# A nanobody against a Paenisporosarcina SnoaL-like protein

## The starting interface

The starting nanobody sat on a largely helical face of a SnoaL-like domain-containing protein from Paenisporosarcina. All structures and outcomes here came from computation, and none from an assay.

Target, possibly one domain of the protein: MKNQLTLIVAAKWQQYWNERNIDGLLKLTDEHVEVVDDKESNFGLQSLVKRIIRTGMTLKTLNSYVKEEKLVLKHRGIWKSDDGLVIKEAMIYSYIIMKNGKVAYLKQFECPEDAEAESGISIPIETKSTLSSYNT

Starting nanobody: QVQLQESGGGLVQSGGSLRLSCAASRNIRSFSLGGWYRQAPGNQRELVASIVSRGFTIYVDSVKGRFTISRDIAENTVYLQMNSLNPEDTAVYYCKGISGGVGTFLNYWGKGTQVTVSS

Backbone model:
Amino acid sequence: MKNQLTLIVAAKWQQYWNERNIDGLLKLTDEHVEVVDDKESNFGLQSLVKRIIRTGMTLKTLNSYVKEEKLVLKHRGIWKSDDGLVIKEAMIYSYIIMKNGKVAYLKQFECPEDAEAESGISIPIETKSTLSSYNT
Amino acid sequence: QVQLQESGGGLVQSGGSLRLSCAASRNIRSFSLGGWYRQAPGNQRELVASIVSRGFTIYVDSVKGRFTISRDIAENTVYLQMNSLNPEDTAVYYCKGISGGVGTFLNYWGKGTQVTVSS
């Protein structure tokens, strides 16, 4: 039950992010949210708003991994310039911690091993044996 | 179609004030973000101030305490009051709007208004 609720809130939160629905986003975010940027922690709703305003990023969620109040979202990230031109695409792993049904922590990684190490959540690596790729 | 119209730019002496206005030509149902950006020659366009939802405002550090962003919801207009201007504030100022869609968003930009602060 808690895992389902965590996933539902995270999906709505990500939808509001992608649609730039700031009011919806903030209603699902803890007042003292910690947002980590380049190893620096920034706190509060102002920090989250500042981050979303300065980026043209949207995140298409491919997989979700949950353990209690912690989750890692595997995304394809798409960054657009001010003119709408795609300037970057990358795999992004968002580590999120929930508190009282709201997002209270956000840290993003490009390396799945780092996301696994920080979250304690196992993230399957798809680069499996070459033998299994021979048939598909 | 939606067009953003800036007004209020011009030439002003250092220490002076200007008030910029940005109005949309049509009612924008999903207009979720109002903001001002500026671009000085040789620089990238940078955020100056943004107003998102009631009472939630963002300012770049260099303008805090001098600039005030506000919104008139009834007139669908965003304002930037610029006080204690100095030559470093000289730039083209752009109004930005954002319209949310399913799973994405679109940016709308005004054509810009020149602000020139003389010493």

Numbering is sequential along each chain, not an antibody scheme. The binder's CDR2 covered a mostly hydrophobic patch of target Ile22, Leu26, Leu45, Gln46 and Val49, and hydrogen-bonded to target Asp23. CDR1 reached target Arg20 and Ile53, CDR3 lay along target Glu19 and Arg20, and framework Trp109 rested on target Asp82.

Each step made substitutions in the reference, the best binder up to that point, and was compared with it.

## The CDR2 and CDR3 contacts

Step 1 changed phenylalanine 56 to tyrosine and threonine 104 to aspartate. Phe56 had covered target Leu26, Leu45, Gln46 and Val49, while Thr104 grazed target Asn18, Glu19 and Lys80. Judged against the reference, the pair conferred greatly diminished predicted binding. No reliable pose emerged. A hydroxyl on a greasy patch or a carboxylate near Glu19 could have been responsible.

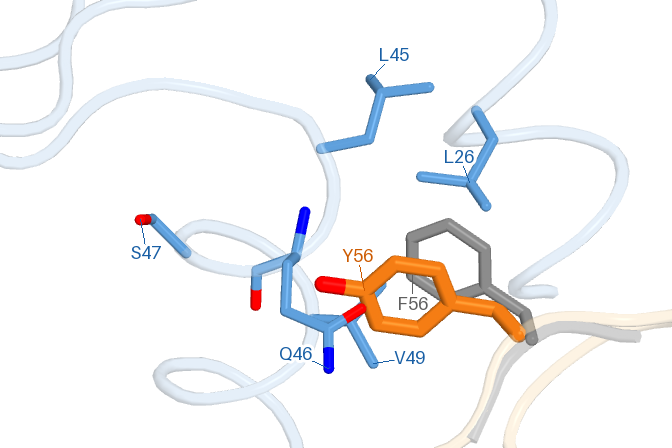
Phenylalanine 56 to tyrosine, overlaid on the earlier pose near target Leu26, Leu45 and Val49, with the old side chain gray, the new one orange and target residues blue. Here and below, any dashes link polar atoms that lie close in one sampled model; the text counts only contacts that most of the models share.

Step 2 changed serine 53 to lysine, threonine 57 to histidine, glycine 101 to tyrosine and asparagine 107 to histidine. Ser53 had hydrogen-bonded to target Asp23; the others were peripheral. Swapped into the reference, the set severely impaired modelled binding, leaving no dependable pose. Lysine may have been too long to replace serine's close contact, despite its complementary charge.

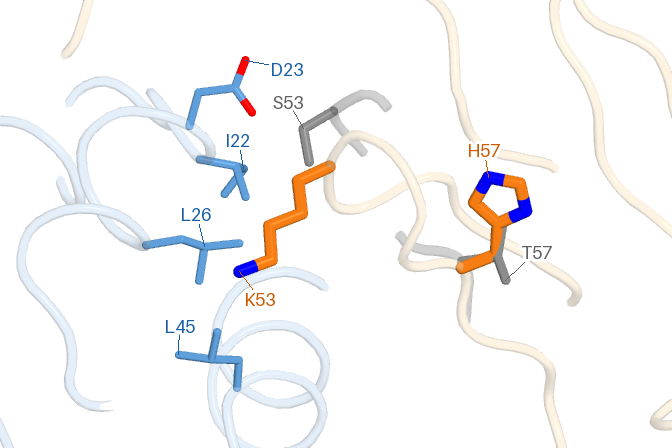
Serine 53 to lysine and threonine 57 to histidine, overlaid on the earlier pose near target Ile22 and Asp23.

Step 3 changed valine 102 to arginine and phenylalanine 105 to tyrosine. Val102 had brushed target Glu19, and Phe105 had lain against target Arg20, Gly56 and Thr58. Predicted affinity improved greatly, and this became the reference. Arg102 bonded to Glu19 through its backbone, and Tyr105 packed against Glu19, Arg20 and Thr58, though binder Ser32 and Leu33 lost their contacts. Both new residues plausibly suited this charged surface better.

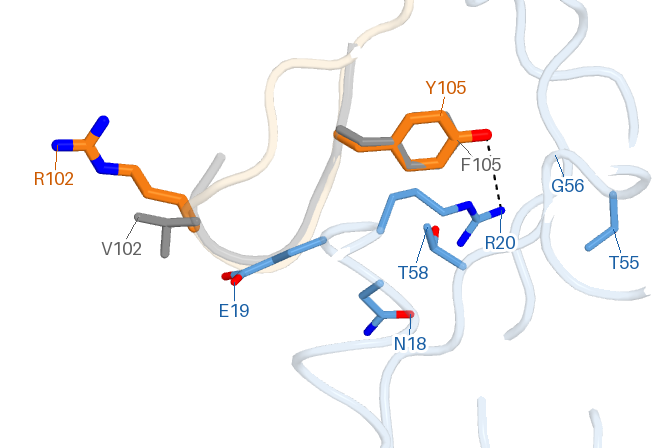
Phenylalanine 105 to tyrosine and valine 102 to arginine beside target Glu19, Arg20 and Thr58.

Step 4 changed phenylalanine 56 to tryptophan, isoleucine 58 to leucine, glycine 101 to leucine and tyrosine 105 to aspartate. Phe56 and Ile58 had shared target Gln46 and Val49, Gly101 had skimmed target Glu19, and Tyr105 had covered target Arg20. Carrying these, the binder was predicted to be far weaker. Its position was uncertain; crowding at 56 and loss of the ring at 105 were both plausible causes.

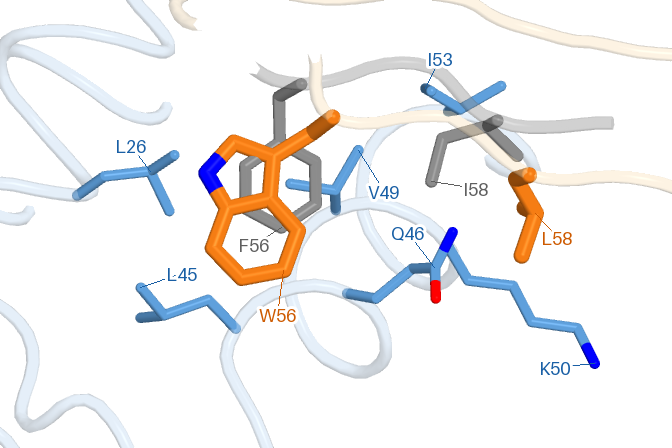
Phenylalanine 56 to tryptophan and isoleucine 58 to leucine near target Leu45, Gln46, Val49 and Lys50.

## The target helix around Gln46

Step 5 changed threonine 57 to leucine, isoleucine 58 to valine and threonine 104 to glycine. Ile58 had packed against target Gln46, Val49 and Lys50, while both threonines made only glancing contact. Against the reference, the trio conferred much poorer computed binding. Leu57 gained a backbone bond to Gln46, Val58 shifted toward target Lys50 and Ile53, and binder Arg102 lost its bond. These contacts did not explain so large a drop.

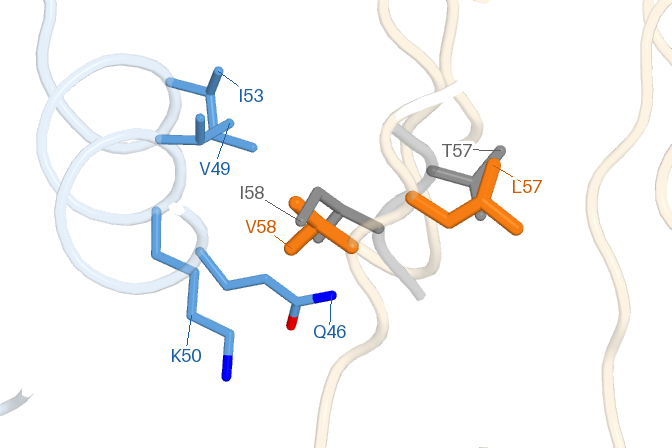
Isoleucine 58 to valine and threonine 57 to leucine along target Gln46, Val49, Lys50 and Ile53.

Step 6 changed valine 52 to serine, phenylalanine 56 to valine and glycine 100 to serine. Val52 had rested on target Ile22, Phe56 on the hydrophobic patch, and Gly100 lightly on target Glu19. The swap left modelled binding about the same and was not kept. Ser52 still met Ile22, Val56 retained only target Leu26 and Gln46, and Ser100 bonded to the Glu19 backbone. New hydrogen bonds may have offset lost packing.

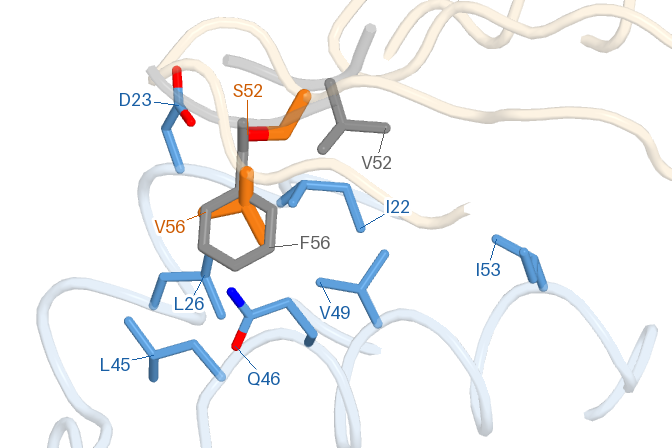
Phenylalanine 56 to valine and valine 52 to serine near target Ile22, Leu26 and Gln46.

Step 7 changed arginine 29 to leucine, glycine 34 to methionine and phenylalanine 56 to valine. Only Phe56 had touched the target steadily. Predicted affinity weakened. None of the new residues held a contact, and binder Arg102 and Trp109 lost hydrogen bonds, although CDR1 regained contacts. Valine was perhaps too short to hold the patch dependably.

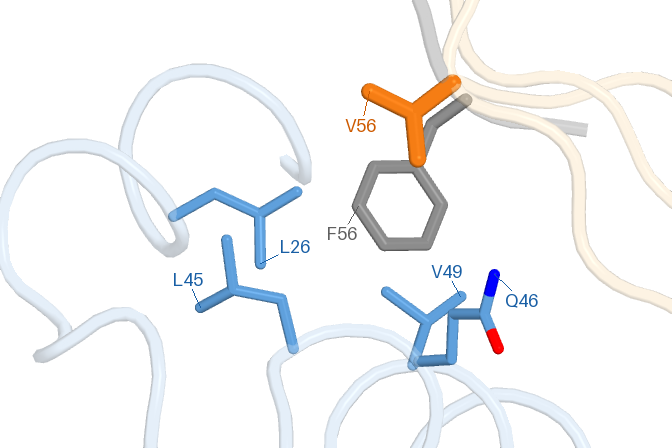
Phenylalanine 56 to valine facing target Leu26, Leu45, Gln46 and Val49.

## The polar stretch from Glu19 to Asp23

Step 8 changed serine 50 to glycine, serine 53 to alanine, isoleucine 58 to lysine and tyrosine 105 to serine. Ser50 had grazed target Ile53; the others had engaged target Asp23, Val49 and Arg20, respectively. With these, the binder was expected to be far weaker. No trustworthy pose remained, probably because a hydrogen bond and two packing side chains went together.

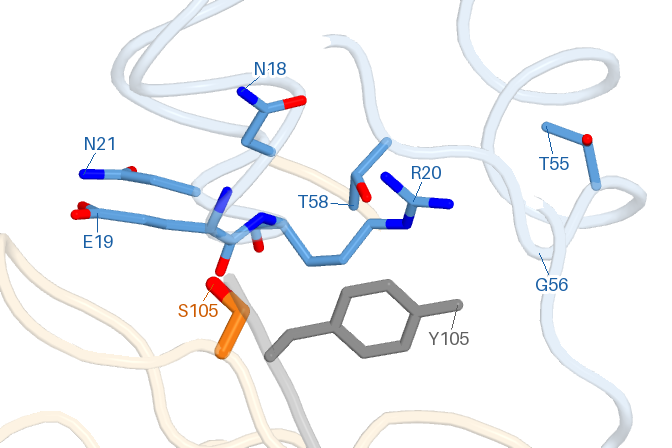
Tyrosine 105 to serine, overlaid on the earlier pose near target Glu19, Arg20 and Thr58.

Step 9 changed serine 53 to histidine, glycine 100 to aspartate, arginine 102 to alanine and tyrosine 105 to glutamine. Ser53 had bonded to target Asp23, and the other three had bordered target Glu19. Relative to the reference, they conferred sharply diminished predicted binding, with no settled pose. Asp100 may have repelled Glu19, but the serine and aromatic ring were also gone.

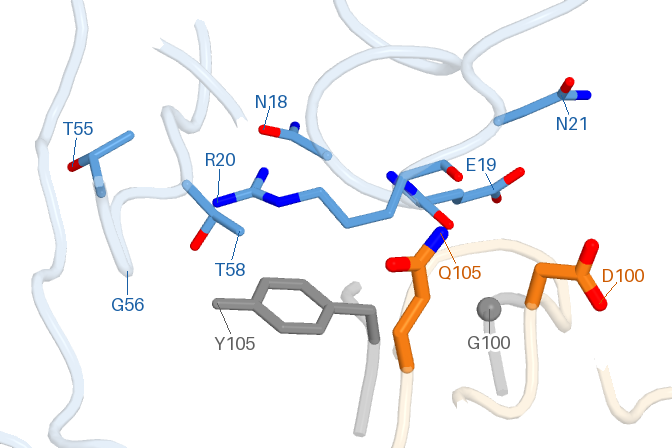
Tyrosine 105 to glutamine and glycine 100 to aspartate, overlaid on the earlier pose near target Glu19 and Arg20.

Step 10 changed arginine 54 to serine, isoleucine 58 to valine and glycine 100 to serine. The binder's Arg54 had lacked steady contact, Ile58 had lain on target Gln46, Val49 and Lys50, and Gly100 had skimmed target Glu19. The substitutions boosted modelled binding and were carried forward. Ser54 bonded to target Asp23 through backbone and side chain, Ser100 bonded to the Glu19 backbone, and Val58 preserved the packing. Binder Ser32, Leu33 and Tyr37 gained contacts, while Arg102 and Trp109 lost bonds. Short hydroxyl side chains likely suited this close polar fit.

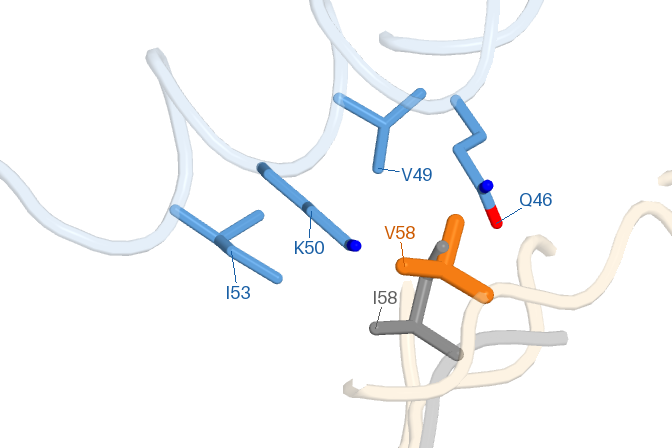
Isoleucine 58 to valine beside target Gln46, Val49 and Lys50.

Step 11 changed serine 50 to aspartate, serine 54 to leucine, tyrosine 105 to alanine and asparagine 107 to glycine. Ser54 had bonded to target Asp23 and Tyr105 to target Arg20; the others made slight contact. Computed affinity fell steeply, and the pose was unreliable. Losing the ring, or placing a charge near hydrophobic target Ile53, may have contributed.

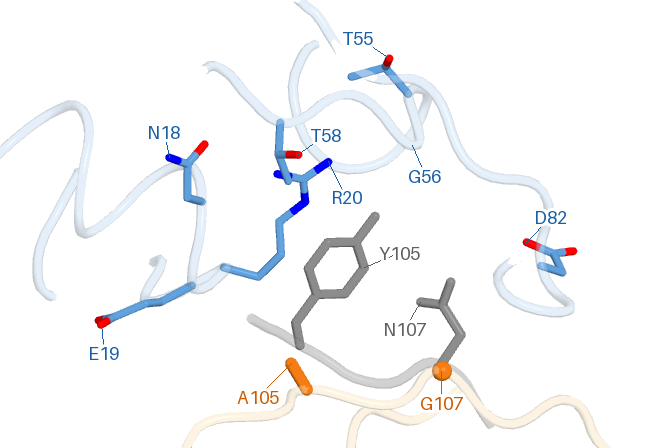
Tyrosine 105 to alanine and asparagine 107 to glycine, overlaid on the earlier pose near target Arg20, Thr58 and Asp82.

## CDR1 and the neighboring loops

Step 12 changed leucine 33 to tyrosine, lysine 96 to methionine, serine 100 to arginine and arginine 102 to isoleucine. Leu33 had packed against target Ile53, which Lys96 grazed; Ser100 had bonded to target Glu19, which Arg102 grazed. Carrying all four, the binder was predicted to be much weaker. Tyr33 reached target Ile22 and Ile53, and Arg100 formed a salt bridge with Glu19, but binder Tyr37, Leu47 and Tyr59 lost hold of target Ile53 and Lys50. The added bulk may have pushed that helix away.

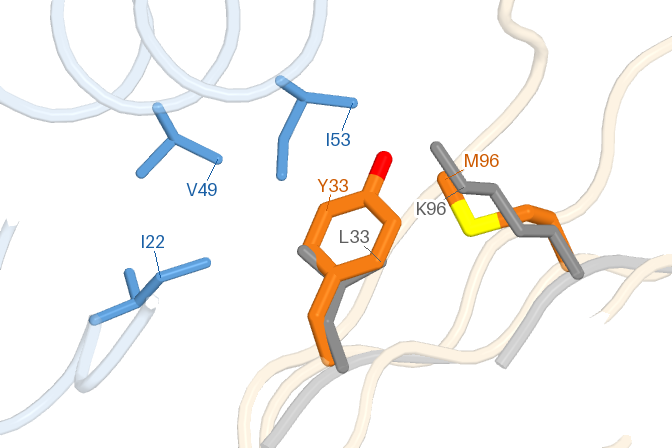
Leucine 33 to tyrosine and lysine 96 to methionine near target Ile22, Val49 and Ile53.

Step 13 changed phenylalanine 56 to leucine, glycine 101 to leucine and threonine 104 to glycine. Phe56 had covered the hydrophobic patch, and the others had brushed target Glu19. Judged against the reference, they conferred no real change in predicted binding and were set aside. Leu56 kept target Leu45 and Gln46, binder Val52 picked up target Val49, and positions 101 and 104 stayed peripheral. The ring at 56 appeared dispensable.

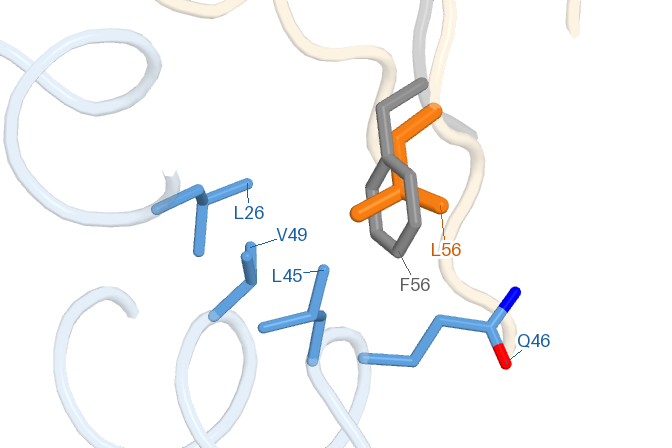
Phenylalanine 56 to leucine beside target Leu26, Leu45, Gln46 and Val49.

Step 14 changed leucine 33 to alanine, serine 54 to valine, phenylalanine 56 to isoleucine and arginine 102 to proline. These had contacted target Ile53, Asp23, the hydrophobic patch and, faintly, Glu19. Swapped in, they barely altered modelled binding, so the reference stood. Ala33 made little contact, Val54 packed against Asp23 without bonding, and Ile56 covered most of the patch. Binder Thr57 gained a backbone bond as Tyr59 lost one, perhaps an even trade.

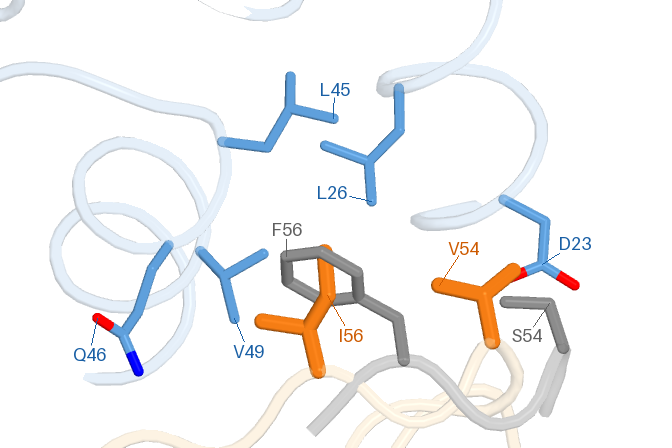
Phenylalanine 56 to isoleucine and serine 54 to valine near target Asp23, Leu45 and Val49.

Step 15 changed leucine 33 to alanine, phenylalanine 56 to leucine, glycine 101 to leucine and threonine 104 to glycine. Leu33 had rested on target Ile53, Phe56 on the patch, and the others lightly on target Glu19. Predicted affinity improved, giving a new reference. Leu56 held target Leu45 and Gln46, and Ala33 only grazed target Ile22. Binder Ser32, Leu47 and Thr57 gained contacts with target Ile22, Arg54 and Gln46, respectively. Only Ala33 distinguished this from step 13, so in this background the smaller residue probably let its neighbors settle closer.

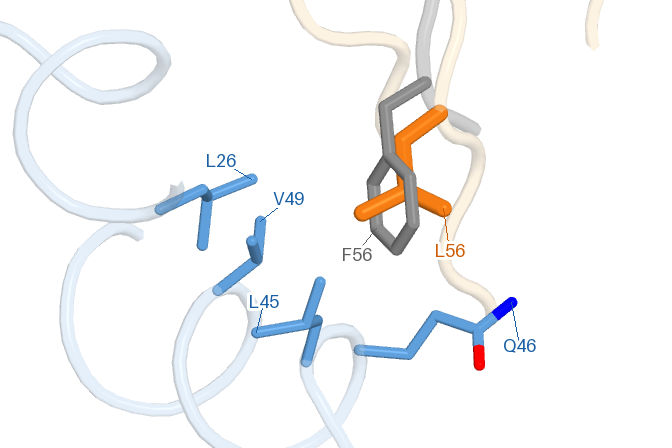
Phenylalanine 56 to leucine near target Leu45 and Gln46.

Step 16 changed serine 32 to glutamate, arginine 102 to lysine and glycine 104 to proline. Ser32 had bonded to the backbone of target Arg20 and Ile22, and the others had skimmed target Glu19. With these, the binder was expected to be far weaker, and no credible pose was found. Glutamate may have fitted poorly so near target Asp23, or proline may have distorted CDR3.

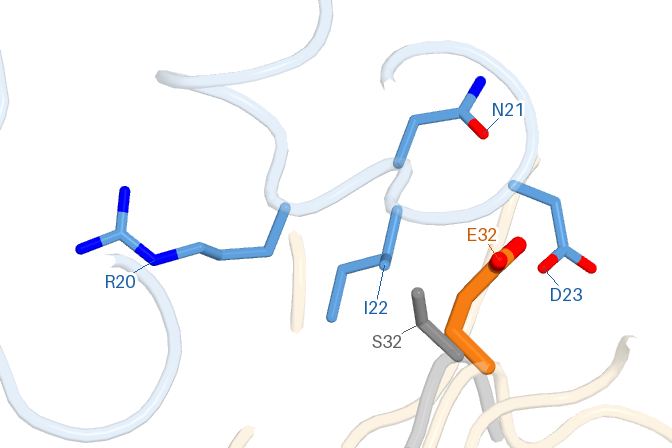
Serine 32 to glutamate, overlaid on the earlier pose near target Arg20, Ile22 and Asp23.

## The whole interface

The best design came from step 15 and combined the substitutions of steps 3, 10 and 15. It had a confidently modelled interface and far better predicted binding than the start.

Final nanobody: QVQLQESGGGLVQSGGSLRLSCAASRNIRSFSAGGWYRQAPGNQRELVASIVSSGLTVYVDSVKGRFTISRDIAENTVYLQMNSLNPEDTAVYYCKGISSLRGGYLNYWGKGTQVTVSS

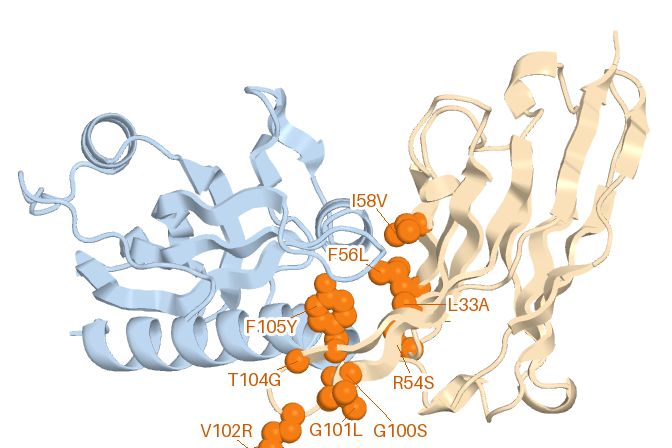
The final complex, with the target pale blue, the binder pale orange and side chains that differ from the start as orange spheres.

The predictions favored small hydrogen-bonding side chains along target Glu19 to Asp23: serines at binder positions 32, 53, 54 and 100, though 54 tolerated valine in one combination. They favored an aromatic ring at 105 against target Arg20, moderate aliphatic residues at 56 and 58 on the Leu45 to Lys50 stretch, and a small residue at 33. Binder Tyr37, Leu47, Thr57 and Tyr59 completed the hold on that helical face.

The predictions argued against replacing Ser53, removing the ring at 105, enlarging 33 or 56, and adding acidic residues near target Glu19 or Asp23. Each of these changes came with other substitutions, so their individual costs remained inferences.